Side-chain replacements in a nanobody against a ribbon-helix-helix protein

The target was a ribbon-helix-helix domain-containing protein from Thermoprotei.

Target sequence: MKKRFGISISEDKYRVIDELSRKTNTARSLIVEKALEAYITAIKHKAEKHDCCGLIIVKYKKVSEEEITRKINKELVNAETHIHEGEVCVRIAYVKGSSDEIEKTITNLSSLVASVTFVPLD

Starting nanobody, numbered sequentially along the chain: QVQLVETGGGLVQPGGSLRLSCTASGFLIIPYIMTWYRQAPGKQRELVAVIGPTGKYTNYTDSVRGRFTISRDNTKNMVYLQMNSLKPEDTAVYYCNVLGGVSWGQGTQVTVSS

Modelled complex:
């Protein structure tokens, strides 16, 4: 059963939705519903305690590897890689464990670096 | 439109307390790590505190640990900074933001002087 309500969105977002609708022959309401589905899924992963897995991606400069390593719960890490491009380093860790432990790790990393991302794979 | 509005600053004596509030509009803070930064005159903006999306986990820069407490109320779309045992070196404009955010509000001035 579908419910109706009105929304107001910015012109640039409306233009994108309208173009996608035309190109894919898909109703604008369906495009919006799919976008909401993606957003709701992301909120659920952050709001409820659960077992999960995913990638923690850290981009940094001028912070030592040792400091970053101290903020990562090693028991969560199943695989990792390091990429160095000049002054920018990227650390990618595949983690498995409780969502609470992953959130704690991400929050602790955020005290050192501004670019911490979690990509859920579950 | 996306906005973060900081309030609660003021003039206070050393040892005093202030509670800062950050009201977000135009987006929900729920999925984001939220931060407080401060900027003293002639200095670069520095991190003060971070709080995870659920509010369960926090961290602080060393100079404020044990004196400041960050919290959030996701139902009101707000972030707070309780500042106790204030010192003159805490004098700064305080800003809230999402982690990695590039748009800043006006901030709220905190002045600690004897």
């Amino acid at each position: 059963m579908k419910k109706r309500f009105g929304i107001s969105i910015s012109e640039d977002k409306y233009r994108v939705i309208d173009e996608l609708s035309r190109k894919t022959n898909t109703a604008r309401s369906l495009i919006v519903e799919k976008a909401l589905e993606a957003y709701i899924t992301a909120i659920k992963h952050k709001a409820e305690k659960h077992d999960c897995c995913g990638l923690i991606i850290v981009k940094y400069k001028k912070v030592s590897e040792e400091e970053i390593t101290r903020k990562i719960n090693k028991e969560l890490v199943n695989a990792e890689t390091h990429i160095h491009e000049g002054e920018v380093c990227v650390r990618i860790a595949y983690v498995k464990g409780s969502s609470d432990e992953i959130e704690k790790t991400i929050t602790n990393l955020s005290s050192l670096v501004a670019s911490v991302t979690f990509v859920p794979l579950d | 439109q996306v906005q973060l509005v900081e309030t609660g600053g003021g003039l206070v004596q050393p040892g005093g307390s202030l509670r800062l509030s950050c009201t977000a509009s135009g987006f929900l803070i729920i999925p984001y790590i939220m931060t407080w930064y401060r900027q003293a005159p002639g200095k670069q903006r520095e991190l003060v505190a971070v709080i995870g999306p659920t509010g369960k986990y926090t961290n602080y820069t060393d100079s404020v640990r044990g004196r400041f407490t960050i919290s959030r109320d996701n139902t009101k779309n707000m972030v707070y900074l309780q500042m106790n045992s204030l010192k003159p070196e805490d004098t700064a404009v305080y800003y809230c933001n999402v982690l990695g955010g590039v748009s800043w509000g006006q901030g709220t001035q905190v002045t600690v002087s004897s």

All structures and binding outcomes here were computed predictions, and none was measured.

Round 1. Replacing the binder's Tyr57, in CDR2, with Glu reduced predicted binding. The tyrosine had rested against the target's Asp100, Glu103, Lys104 and Thr107, whereas the variant could not be placed reliably. Losing the ring and bringing a negative charge toward two acidic residues were both plausible causes. The starting design remained the parent, the best design so far.

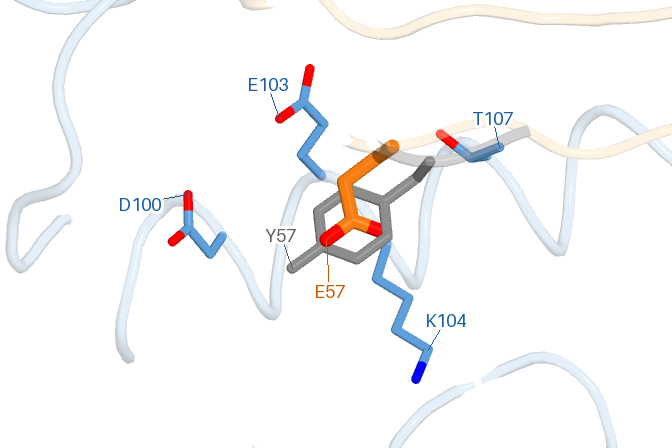
Tyr57 to Glu, with the old side chain gray, the new one orange, and target residues Asp100, Glu103, Lys104 and Thr107 blue. Only one of the repeated predictions is pictured each time, with dashes for its possible hydrogen bonds; the description keeps to bonds found in a majority of the models.

Round 2. Gly55 to Arg and Tyr57 to Met, both in CDR2, had a negative predicted effect. Gly55 had only grazed the target's Glu103, and the variant's position was too uncertain to read new contacts. Flexible methionine may have substituted poorly for a flat ring, or the loop may have needed glycine's backbone freedom.

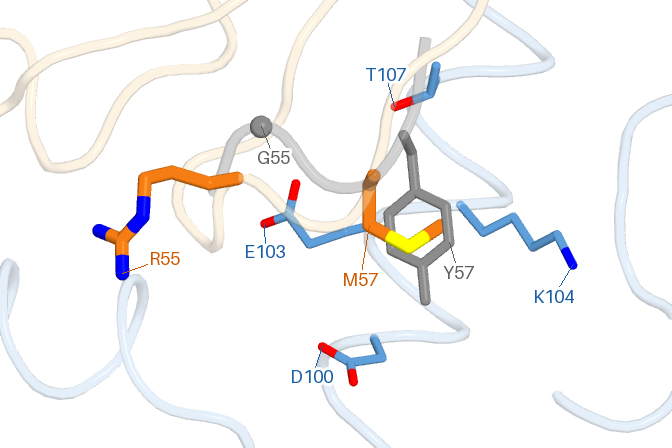
Tyr57 to Met and Gly55 to Arg, beside target residues Asp100, Glu103, Lys104 and Thr107.

Round 3. With Gly52 to Ala and Asn59 to Leu in CDR2, the design was inferior by the score. Gly52 had lightly touched the target's Glu103 and Thr107, while Asn59 had hydrogen-bonded to its Asn108 and leaned on Ser111. No dependable arrangement emerged for the variant. Leucine's side chain could not supply that hydrogen bond, though alanine's added methyl may also have mattered.

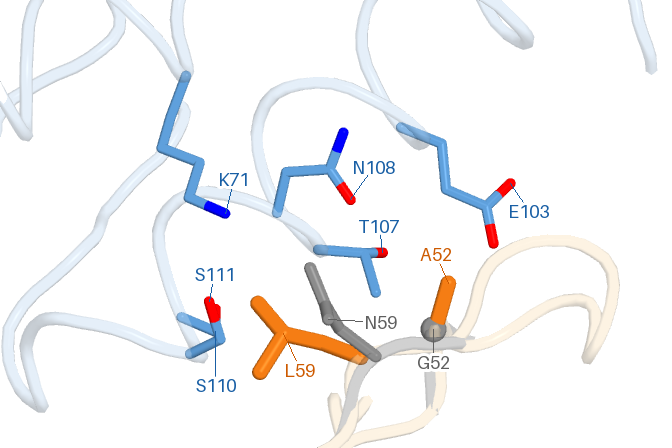
Asn59 to Leu and Gly52 to Ala, overlaid on the parent's pose near target residues Glu103, Thr107, Asn108 and Ser111.

Round 4. Ile33 to Met in CDR1, with Thr54 to Gln and Lys56 to Asn in CDR2, reduced predicted binding. On the target, Ile33 had touched Ile106, Thr54 had hydrogen-bonded to Glu103, and Lys56 had formed a salt bridge with Asp100. Neutral asparagine could not keep that charge pair, but with three replacements and no reliable placement, the cause stayed open.

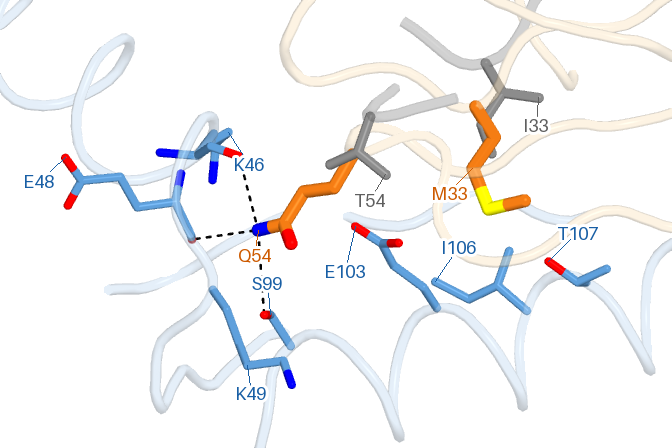
Thr54 to Gln and Ile33 to Met, with target residues including Lys46, Glu103, Ile106 and Thr107.

Round 5. For Ile30 to Tyr in CDR1, plus Pro53 to Ile and Thr54 to Asn in CDR2, the predicted effect was negative. Ile30 had lain against the target's Ile43, and the other two against its Glu103. The variant's contacts were uncertain; it may have crowded the hydrophobic contact or disturbed threonine's hydrogen bonds.

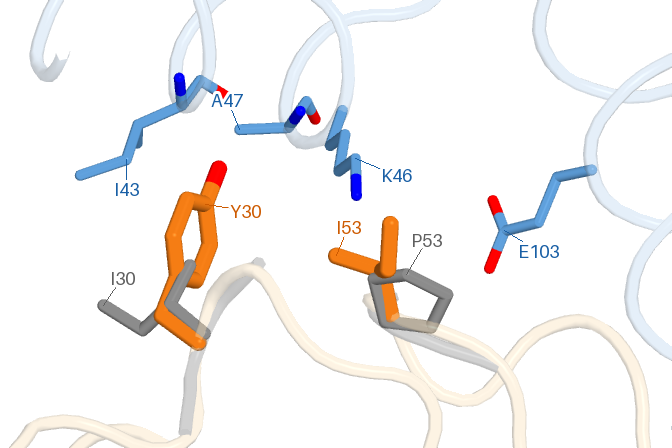
Pro53 to Ile and Ile30 to Tyr, overlaid on the parent's pose beside target residues Ile43, Lys46, Ala47 and Glu103.

Round 6. Tyr57 to Phe improved predicted binding and was carried forward. Phenylalanine covered the same target residues, Asp100, Glu103, Lys104 and Thr107, so the contacts alone did not explain the gain. Only the hydroxyl had gone. One inference was that the ring did the useful packing, while the hydroxyl paid a price for shedding water without finding a partner.

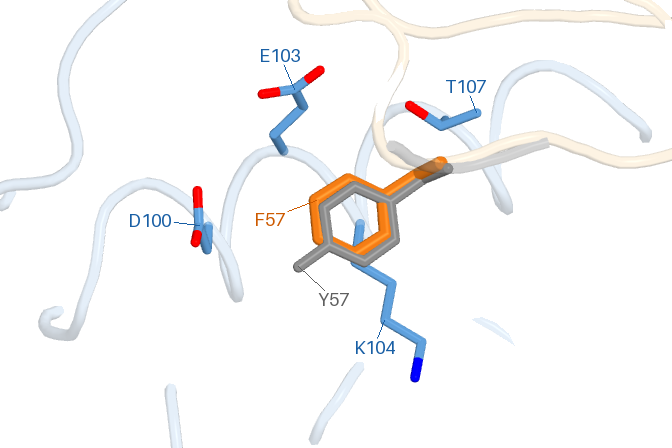
Tyr57 to Phe, against target residues Asp100, Glu103, Lys104 and Thr107.

Round 7. Thr58 to Ser in CDR2 and Leu99 to Arg in CDR3 gave a design superior by the score, which became the parent. Either residue at 58 only brushed the target's Thr107 and Asn108. Arg99 kept leucine's packing against the target's Ser110 and Ala114 and added hydrogen bonds to the backbone of Ser110 and Val113. Meanwhile the binder's Val50 took over a contact with target Ser111 from framework Leu47. Arginine suited the carbonyls typically exposed where a helix ends, making it the likelier contributor, although it was not tested alone.

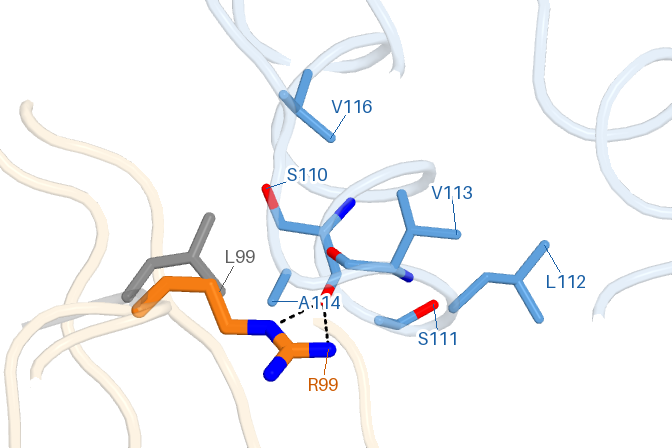
Leu99 to Arg, with target residues including Ser110, Ser111, Val113 and Ala114.

Round 8. Leu28 to Pro and Pro31 to Leu in CDR1, together with Thr54 to Ser, left predicted binding essentially unchanged, and none was kept. Position 28 largely withdrew from the target's Tyr39, while position 31 traded the target's Lys46 for Tyr39 and Ile43. Ser54 retained the hydrogen bonds to target Glu103 but lost packing there and at Ala47. These shifts may have cancelled, or each mattered little.

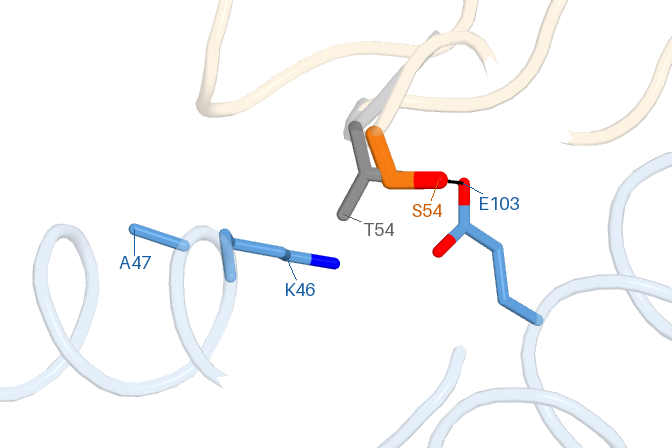
Thr54 to Ser, near target residues Lys46, Ala47 and Glu103.

Round 9. Phe57 to Tyr, Ser58 to Thr and Arg99 to Gly had a strongly negative predicted effect. The two reversions kept the same contacts, but Gly99 lost both backbone partners on the target, Ser110 and Val113, and scarcely reached Ala114. The binder's Leu47 again met target Ser111. Removing arginine's side chain probably compounded the cost of restoring tyrosine, already disfavored in round 6.

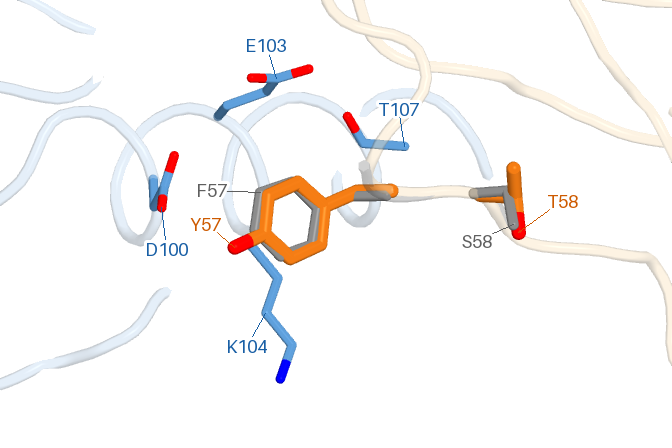
Phe57 to Tyr and Ser58 to Thr, beside target residues Asp100, Glu103, Lys104 and Thr107.

Round 10. With Pro31 to Leu alone, predicted binding was about the same, and the parent stood. Proline had touched the target's Lys46, and leucine reached Tyr39 and Ile43 as well. The binder's Leu28 also gained target Ile43, while its Thr54 lost Ala47. Broader hydrophobic contact on this helix was evidently not enough by itself.

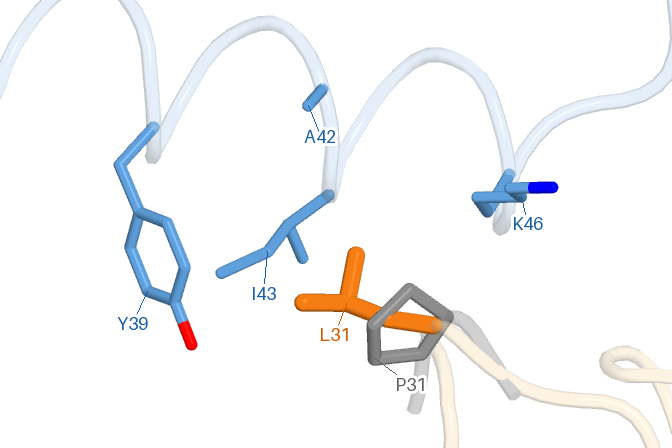
Pro31 to Leu, among target residues Tyr39, Ala42, Ile43 and Lys46.

Round 11. Thr54 to Ser alone had a roughly neutral predicted effect and was not adopted. Packing against the target's Ala47 and Glu103 disappeared, but the hydrogen bonds to Glu103 survived. Since serine kept the hydroxyl and lacked only a methyl group, that methyl appeared dispensable.

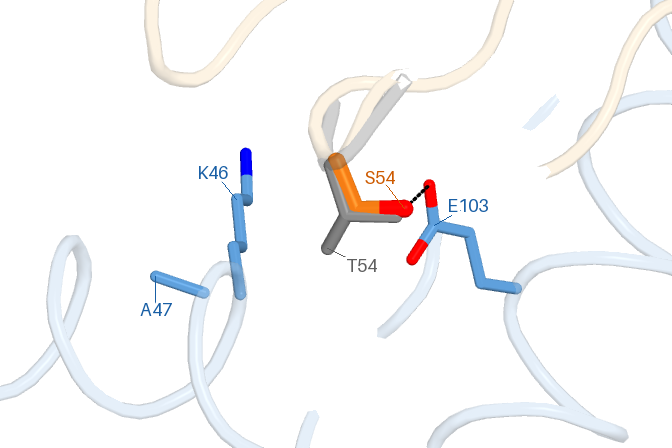
Thr54 to Ser, with target residues Lys46, Ala47 and Glu103.

Round 12. Pro31 to Leu, Pro53 to Tyr and Lys56 to Arg together improved predicted binding, and all three entered the parent. Leu31 exchanged the target's Lys46 for Tyr39, Ala42 and Ile43. Where Pro53 had met only target Glu103, Tyr53 spanned Lys46, Glu103 and Ile106 and added a backbone hydrogen bond to Glu103. Arg56 preserved the salt bridge to target Asp100 and touched Lys49, despite their like charges. Elsewhere, the binder's Leu28 and Ile30 gained Ile43 and Ala47 respectively, while its Ile33 and Thr54 lost Ser110 and Ala47. Because Leu31 alone had been neutral, a ring bridging two helices was an attractive explanation, but Arg56 or the combination could also have been responsible.

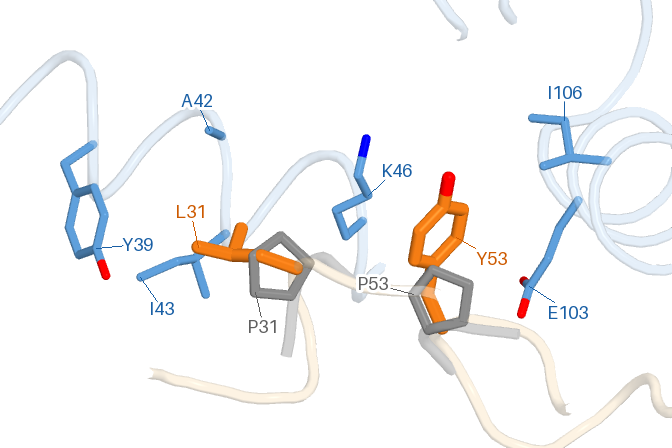
Pro31 to Leu and Pro53 to Tyr, with target residues Tyr39, Ala42, Ile43, Lys46, Glu103 and Ile106.

Round 13. Tyr53 to Arg was inferior by the score. Arginine kept the backbone hydrogen bond to the target's Glu103 but stopped packing against it and Ile106, and set a positive charge beside Lys46. The binder's Leu28, Ile30 and Leu31 also lost some contact, although Ile33 regained target Ser110. Repulsion and the missing ring probably both counted.

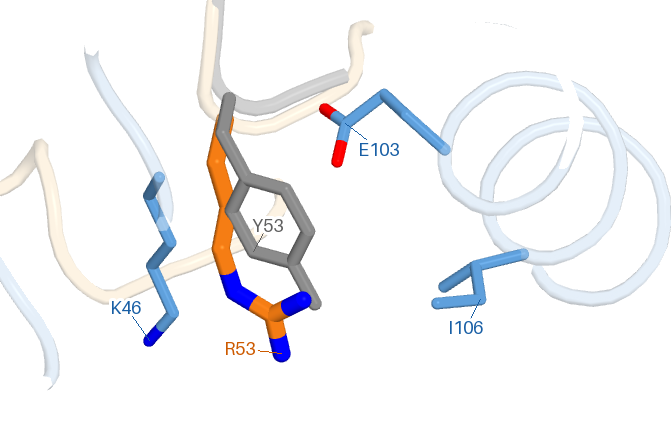
Tyr53 to Arg, beside target residues Lys46, Glu103 and Ile106.

Round 14. After Val50 to Ser, Tyr53 to Ile and Phe57 to His, all in CDR2, predicted binding was greatly reduced. Val50 had rested on the target's Ser111, and the two rings had flanked its Glu103. The variant had no trustworthy placement. Stripping so much nonpolar surface at once was a likely cause, with no single replacement identifiable as the culprit.

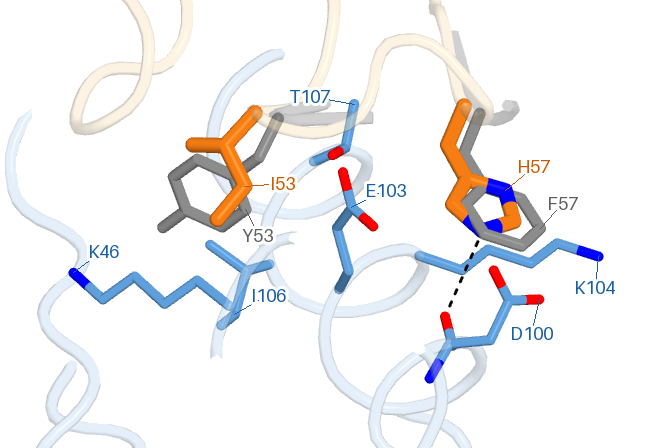
Phe57 to His and Tyr53 to Ile, with target residues Lys46, Asp100, Glu103, Lys104, Ile106 and Thr107.

Round 15. Leu28 to Pro with Thr54 to Ser left predicted binding practically unchanged, so the parent stayed. Pro28 held on to the target's Tyr39 but released Ile43, and Ser54 again kept the hydrogen bonds to Glu103 without the packing. Both positions seemed tolerant of these smaller residues.

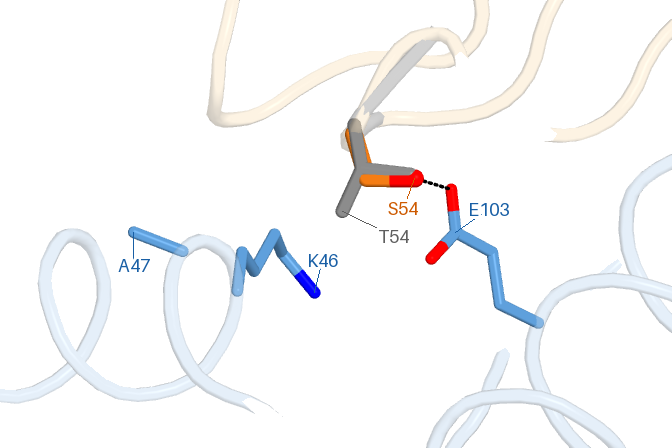
Thr54 to Ser, alongside target residues Lys46, Ala47 and Glu103.

Round 16. The single replacement Gly52 to Asn had a large negative predicted effect. Like glycine, asparagine only skimmed the target's Glu103 and Thr107, so local contacts offered no explanation. Farther off, the binder's Leu28, Ile30 and Leu31 lost Ile43, Ala47 and Ala42 respectively, while its Thr54 gained Ala47. Glycine may have permitted a loop shape or close approach on which that CDR1 packing depended.

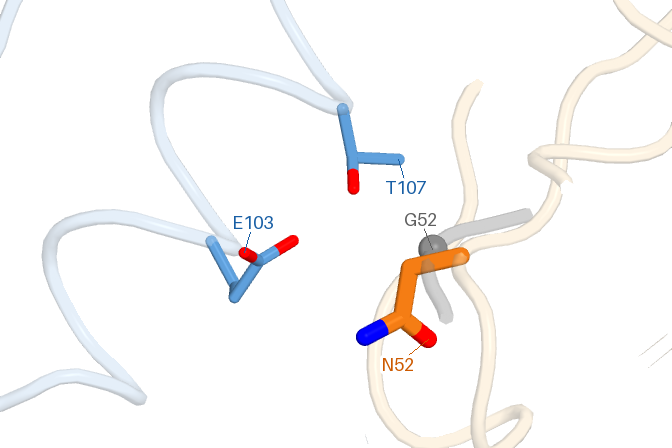
Gly52 to Asn, near target residues Glu103 and Thr107.

Round 17. Leu28 to Pro, Tyr53 to Pro and Phe57 to Tyr reduced predicted binding. On the target, Pro28 lost Ile43 and hardly reached Tyr39, while Pro53 gave up Lys46, Ile106 and the backbone hydrogen bond to Glu103. Tyr57 matched phenylalanine's contacts, and the binder's Ile33 regained Ser110. Since Pro28 had been tolerated before, the reversions at 53 and 57 were the likelier causes.

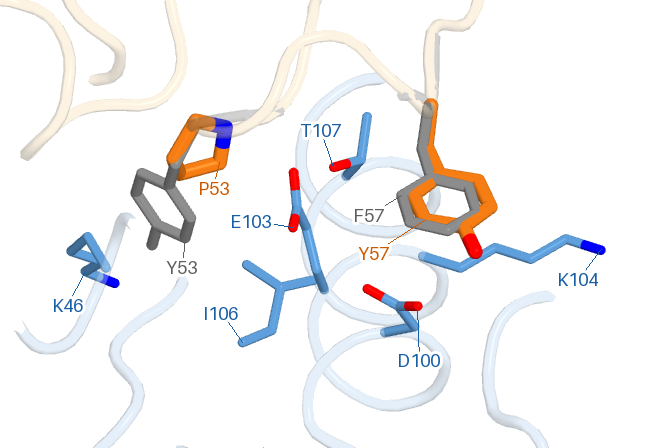
Phe57 to Tyr and Tyr53 to Pro, with target residues Lys46, Asp100, Glu103, Lys104, Ile106 and Thr107.

The best design came from round 12 and carried Pro31 to Leu, Pro53 to Tyr, Lys56 to Arg, Tyr57 to Phe, Thr58 to Ser and Leu99 to Arg. It was far superior to the start by the score, and its interface was predicted with moderate confidence.

Final sequence: QVQLVETGGGLVQPGGSLRLSCTASGFLIILYIMTWYRQAPGKQRELVAVIGYTGRFSNYTDSVRGRFTISRDNTKNMVYLQMNSLKPEDTAVYYCNVRGGVSWGQGTQVTVSS

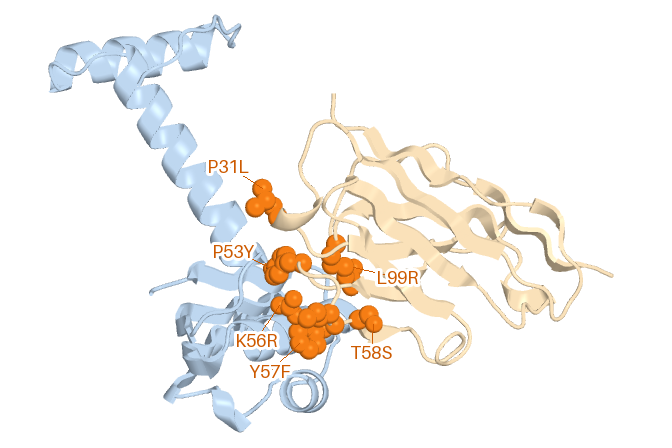
The whole final complex, with the target pale blue, the binder pale orange, and side chains that differ from the start as orange spheres.

Overall, the predictions favored a binder whose CDR2 covered the target helix from Asp100 to Ser111. They favored rings at binder positions 53 and 57: tyrosine reaching across to the target's Lys46, and phenylalanine lying over Asp100, Glu103, Lys104 and Thr107. Around these, the favored designs kept glycine at 52, a small hydroxyl side chain at 54 for the target's Glu103, a positive charge at 56 for its Asp100, and asparagine at 59 for its Asn108. Arginine at 99 donated hydrogen bonds to the backbone at the helix end, although support for positions 56, 59 and 99 came only from combined replacements. Hydrophobic CDR1 residues covered the target's Tyr39 and Ile43, with some latitude at 28 and 31.

The predictions disfavored glutamate at binder position 57 near the target's acidic residues, arginine at 53 beside its Lys46, and especially asparagine in place of Gly52. Combinations that removed the side chain at 99, or cut back nonpolar surface at 50, 53 and 57 together, also fared very poorly.